Designing a minibinder against a Duganella immunity protein

The target was the Immunity protein 35 domain-containing protein from Duganella.

Target sequence: MIFSAAKKIAECWISVATDGQAVLDREKVVALPYGWVFFYNAPEFIADRTKIEFSLLGNVPILIERVNGELRVLGPRHEERLRELELELPEARLRMMPELPSW

Starting binder sequence: SDEAREALERAEEEIARIIRRGQGGGDLEEVLRRIIRALRRYIRFGPDPEYRELAREVLREAEEFLESGEANDPFKFRDFLRELFRRFDEILQ

All structures and binding outcomes here are predictions from modeled interfaces, not measurements.

The first candidate swapped binder Glu3 to Gln and Phe45 to Leu, and was predicted to bind far worse. Glu3, in helix 1, had formed a salt bridge with target Lys28 and a hydrogen bond with target Asn41. Binder Phe45, in helix 2, had rested against target Asp19 and Gln21. Losing the charge or the ring could have mattered, but the candidate could not be placed reliably on the target. The starting design remained the parent sequence.

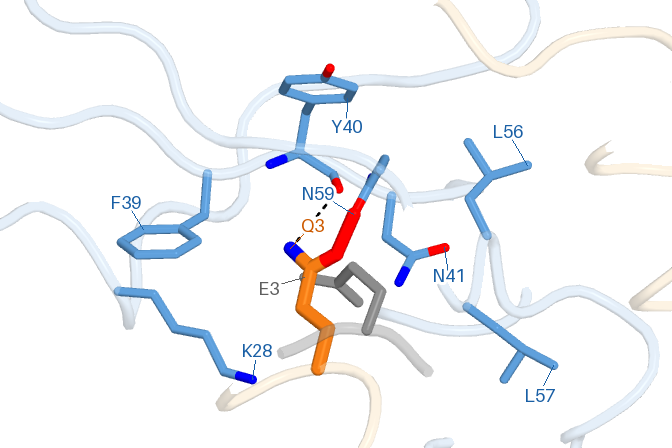
Binder Glu3 to Gln near target Lys28 and Asn41, with the old side chain gray, the new one orange and target residues blue. Throughout, dashed lines are the polar contacts of just the one model drawn; the description keeps to bonds found in a majority of the models.

Swapping binder Glu6 to Met, Arg41 to Asn and Tyr42 to Glu was expected to reduce affinity sharply. Glu6 had paired with the target's Lys28 and Arg49, which uncharged methionine cannot do. In helix 2, Arg41 had leaned on target Phe54, and Tyr42 on target Leu56 and Gly58. No dependable model of the new complex emerged.

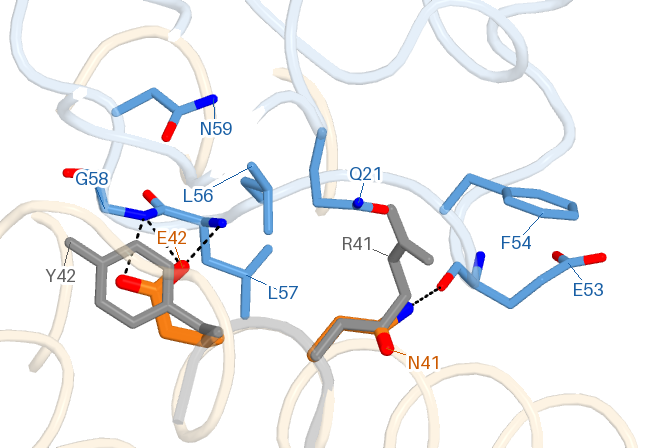
Binder Tyr42 to Glu and Arg41 to Asn, with target Phe54, Leu56 and Gly58.

With binder Ser1 to Val and Glu6 to Phe, the next candidate underperformed in silico. Valine gave up Ser1's hydrogen bond to the backbone of target Leu57. Phe6 still lay against target Phe45 but lacked the salt bridges to target Lys28 and Arg49, suggesting that packing alone was a poor substitute for an acid there.

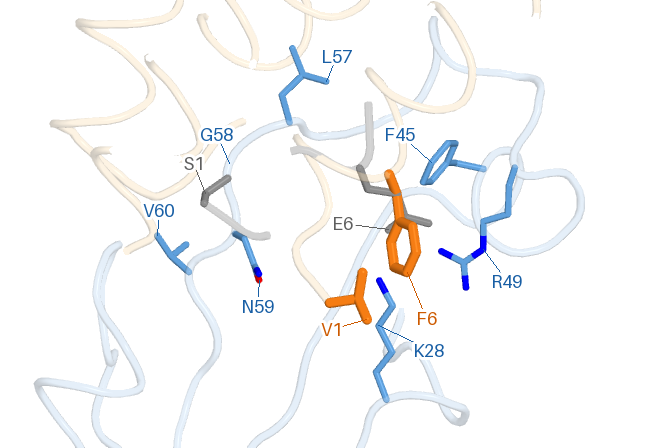
Binder Glu6 to Phe and Ser1 to Val, with target Lys28, Phe45, Arg49 and Leu57.

Binder Glu3 to Lys, Arg41 to Lys and Pro47 to Gln were together predicted to be strongly deleterious. Lys3 reversed a charge that had faced target Lys28, while Gln47 replaced a rigid loop residue that had touched target Ala17. Repulsion or a looser loop could have contributed, though the binding geometry was uncertain.

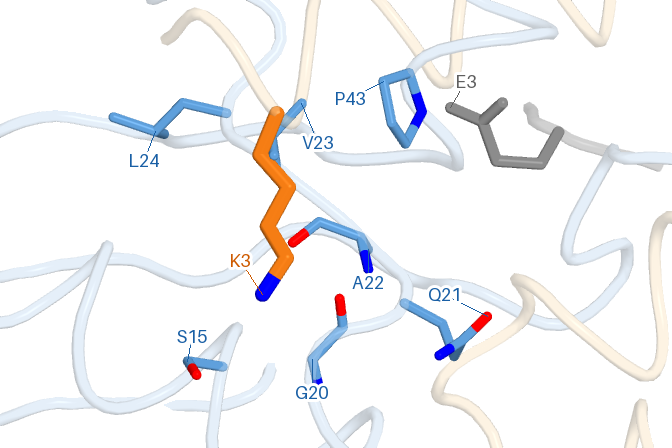
Binder Glu3 to Lys, overlaid on the parent's pose, with target Gln21, Ala22 and Val23.

A candidate carrying binder Tyr42 to Leu and Tyr51 to Trp was expected to be a much weaker binder. Both tyrosines, from helices 2 and 3, had met target Gly58. Glycine lets neighbors approach the backbone closely, so shape may have mattered, but no trustworthy arrangement was found to confirm this.

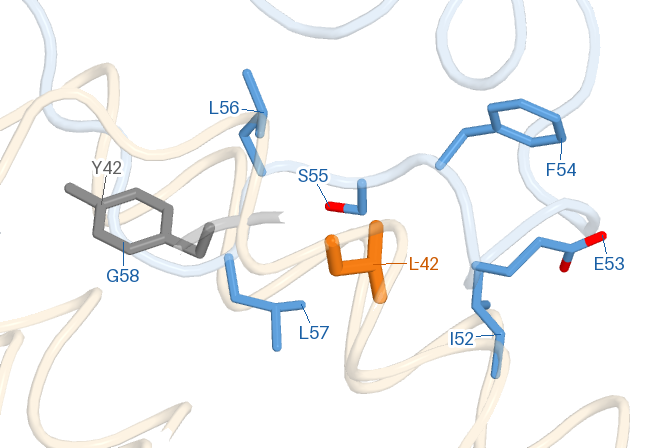
Binder Tyr42 to Leu, overlaid on the parent's pose, with target Leu56, Leu57 and Gly58.

Binder Arg37 to Asn with Leu92 to Val underperformed badly in silico. Position 37 only grazed target Glu53 before and after. Val92, in helix 4, kept the contact with target Pro76 and added target Arg77. These contacts did not explain so large a drop.

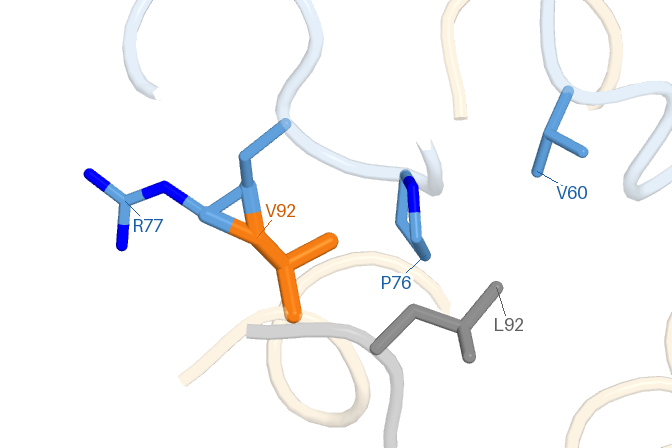
Binder Leu92 to Val, with target Val60, Pro76 and Arg77.

Next came binder Ala4 to His, Ala7 to Val and Glu67 to Arg, a set predicted to bind better. Ala7, in helix 1, had hardly reached the target, whereas valine nestled against the target's Ile52 and Leu57. His4 stayed against that leucine, although binder positions 1 and 4 lost their hydrogen bonds to its backbone. Position 67 made no lasting target contact. Fuller hydrophobic packing by Val7 was a plausible cause, though it was not isolated. All three swaps entered the parent sequence.

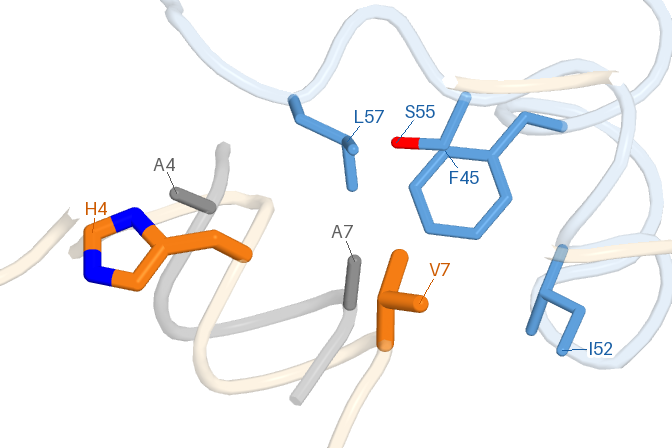
Binder Ala7 to Val and Ala4 to His, with target Phe45, Ile52, Ser55 and Leu57.

Binder Glu3 to Gln, Tyr51 to Trp and Leu92 to Phe were expected to reduce affinity greatly. In the new parent, Glu3 had salt bridges to target Lys28 and Arg49, and both Tyr51 and Leu92 touched target Pro76. The lost charge or crowding by larger rings might have been responsible, but the candidate's position on the target was unresolved.

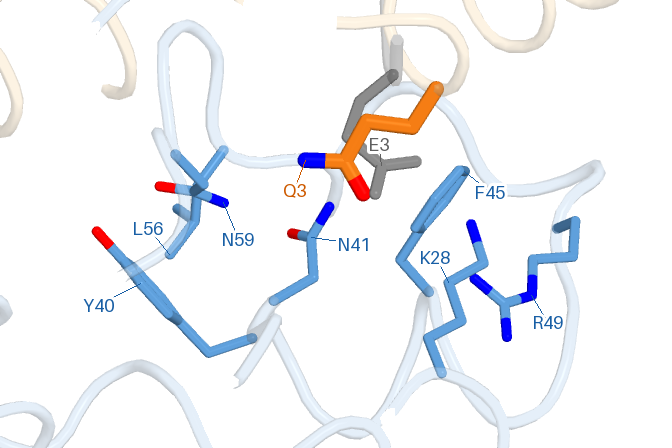
Binder Glu3 to Gln, with target Lys28, Arg49 and Asn59.

Combining binder Glu3 to Leu, Phe45 to Leu and Gln93 to Met gave a candidate predicted to bind far worse. Leu3 could offer neither a charge nor side-chain hydrogen bonds, and position 45 again lost the ring that had met target Asp19 and Gln21. Gln93 had merely brushed target Arg77. The new contacts could not be modeled with confidence.

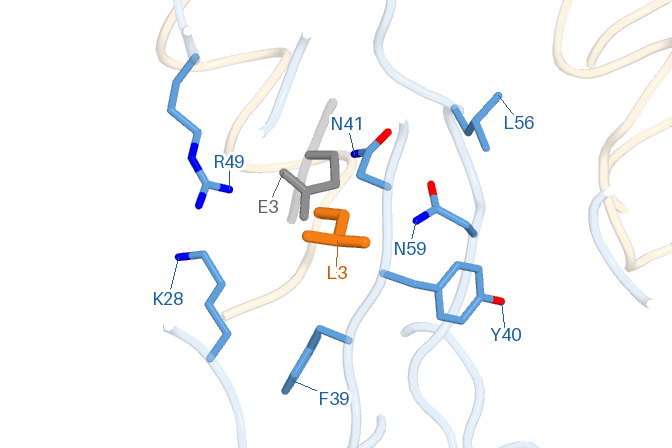
Binder Glu3 to Leu, with target Lys28, Asn41 and Arg49.

The candidate with binder Glu3 to Ser, Ala38 to Ser and Tyr42 to Thr outperformed its parent in silico. Ser3 traded the salt bridges for hydrogen bonds to the backbone of target Leu56, Gly58 and Asn59, so a charge at position 3 was evidently dispensable. In helix 2, Ser38 stayed against target Glu53 and added a hydrogen bond to the backbone of target Ser55. Thr42 packed against target Leu57 and bonded to its backbone, where tyrosine had bonded to that of target Gly58. Short hydroxyl side chains seemed to suit this loop's accessible backbone, although no swap could be credited alone. This became the parent sequence.

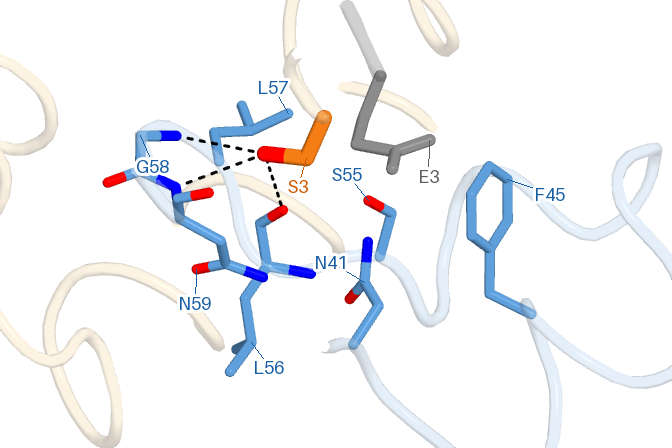
Binder Glu3 to Ser, with target Leu56, Leu57, Gly58 and Asn59.

Binder Arg34 to Leu plus Pro47 to Thr was predicted to be roughly neutral. Leu34 preserved helix 2's packing against target Ile52 and Glu53, but lost the salt bridge to that glutamate and a hydrogen bond to the backbone of target Thr50. Thr47 reached target Trp13 and hydrogen bonded to target Tyr40. A loss and a gain may have canceled, and the parent sequence stayed unchanged.

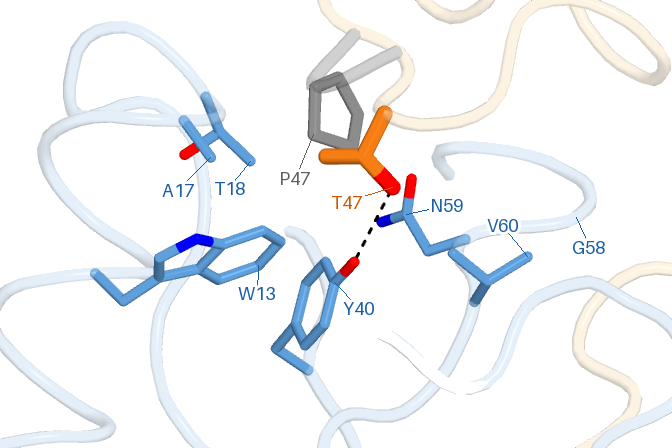
Binder Pro47 to Thr, with target Trp13, Ala17 and Tyr40.

Swapping binder Ala11 to Ile, Arg37 to Lys and Pro47 to His was predicted to be highly deleterious. Ile11 packed against target Ile52, Lys37 stayed on target Glu53, and His47 hydrogen bonded to the target's Tyr40 and Gly58 backbone. Elsewhere, binder Ser38 gained hydrogen bonds, but Ser3 lost those to target Leu56 and Gly58, and binder Arg10 left target Ile52. The larger residues may have shifted helix 1, though such mixed changes only partly explained the result.

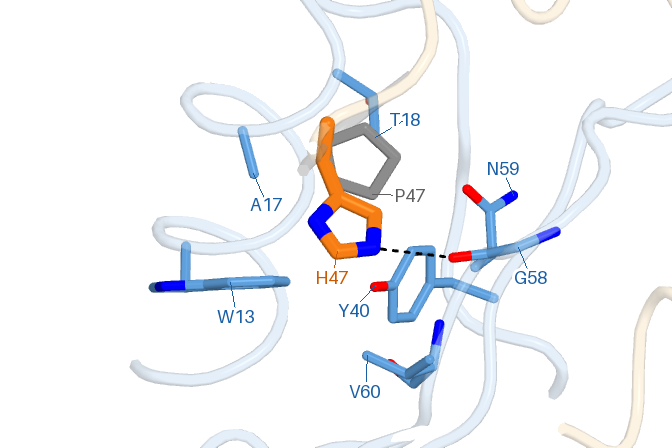
Binder Pro47 to His, with target Ala17, Tyr40 and Gly58.

Binder Ile35 to Tyr, Ser38 to Tyr and Pro47 to Leu were expected to make a far weaker binder. Ser38 had sat close to the backbone of target Ser55, and Ile35 had skimmed target Ile52. Tyrosines may have been too bulky for this face of helix 2, but there was no reliable complex to inspect.

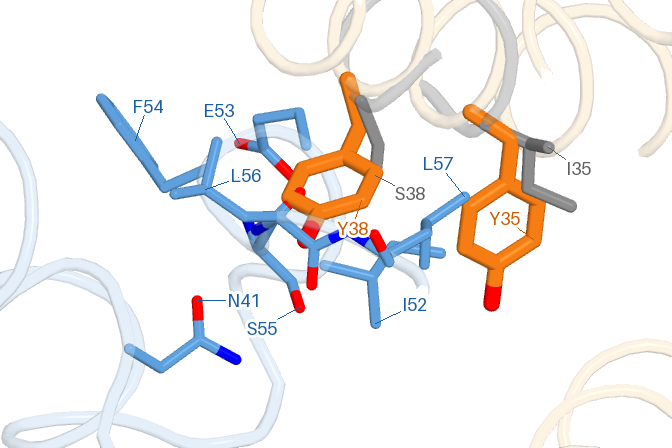
Binder Ser38 to Tyr and Ile35 to Tyr, overlaid on the parent's pose, with target Ile52, Glu53 and Ser55.

Another candidate paired binder Leu39 to Asn with Asp89 to Thr, and it underperformed severely in silico. Leu39 had packed against target Leu57, while Asp89 scarcely met target Pro76 and Arg77. A polar amide probably made a poor partner for the target's leucine, though the binding mode was left in doubt.

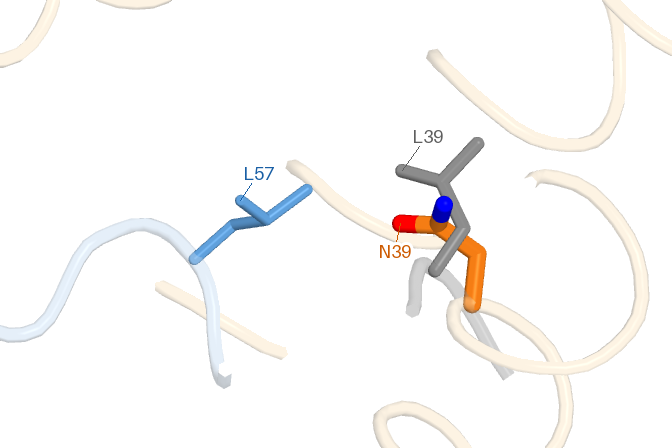
Binder Leu39 to Asn, overlaid on the parent's pose, with target Leu57.

Binder Pro47 to Thr with Leu92 to Ser was expected to enhance affinity. Proline had only packed against target Ala17, Thr18 and Tyr40. Threonine lay against the target's Trp13, Ala17 and Tyr40 and hydrogen bonded to that tyrosine and the backbone of target Val60. Binder Arg41 gained a hydrogen bond to target Gln21, and binder Asp48 reached target Pro76, while position 92 remained marginal. Comparison with the earlier Thr47 candidate suggested that keeping binder Arg34 helped, although Ser92 could also have contributed. Both swaps joined the parent sequence.

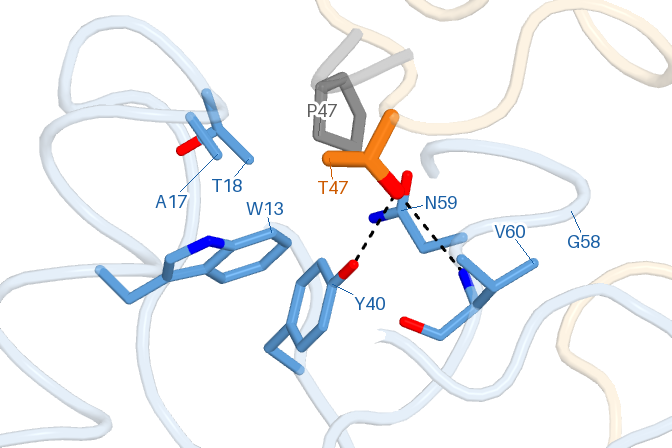
Binder Pro47 to Thr, with target Trp13, Ala17, Tyr40 and Val60.

With binder Thr47 to Leu and Ile91 to Phe, the design was predicted to bind worse. Leu47 covered much the same patch but lost the hydrogen bonds to target Tyr40 and Val60, and binder Ser3 lost its bond to target Gly58. Position 91 touched target Pro76 either way, making the missing hydroxyl the likelier cause. Neither swap was kept.

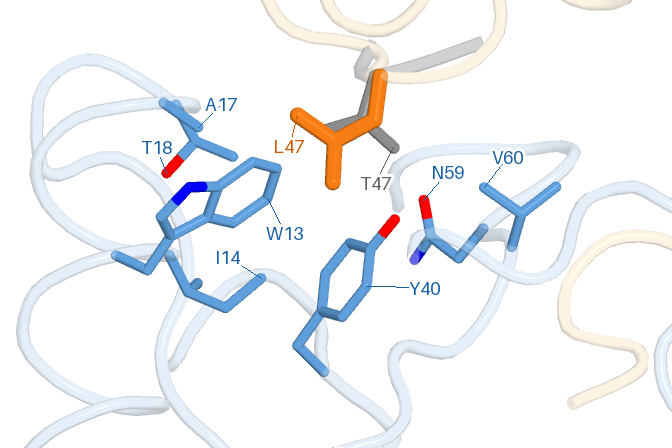
Binder Thr47 to Leu, with target Trp13, Thr18, Tyr40 and Val60.

The best design overall carried the new residues Ser3, His4, Val7, Ser38, Thr42, Thr47, Arg67 and Ser92. It had a confidently modeled interface and was predicted to bind far better than the start.

Final binder sequence: SDSHREVLERAEEEIARIIRRGQGGGDLEEVLRRIIRSLRRTIRFGTDPEYRELAREVLREAEEFLRSGEANDPFKFRDFLRELFRRFDEISQ

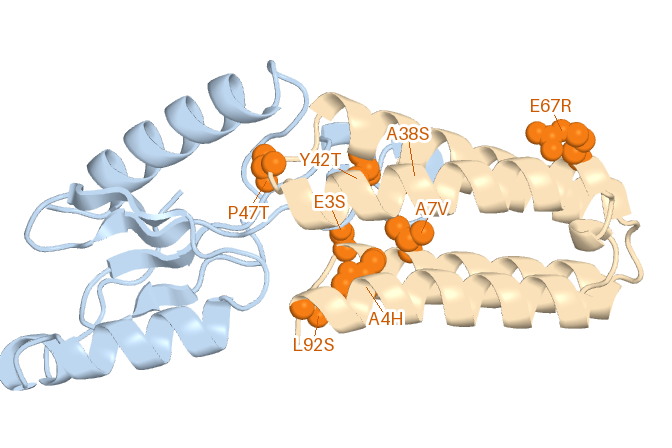
The final complex, with the target pale blue, the binder pale orange and side chains that differ from the start as orange spheres.

The predictions favored a binder that engaged both the backbone and the side chains of the target loop from Ser55 to Val60. Small hydroxyl residues at binder positions 3, 38, 42 and 47 hydrogen bonded to its backbone, with Thr47 also bonding to target Tyr40. The binder's hydrophobic Val7, Leu39, Phe85 and Phe88 surrounded target Leu57. Binder Glu6 supplied an acid for target Lys28 and Arg49, and binder Arg34 a base for target Glu53. Aromatic rings extended the contact, with binder Phe45 against target Asp19 and Gln21, and binder Tyr51 against target Gly58, Val60 and Pro76.

The predictions disfavored candidates that removed the acid at binder position 6, made 39 polar, put tyrosines at 35 and 38, shrank Phe45 or enlarged Tyr51. The same held for Gln, Lys or Leu at position 3 and Gln, His or Leu at 47. Because every candidate combined swaps, each of these preferences remains an inference.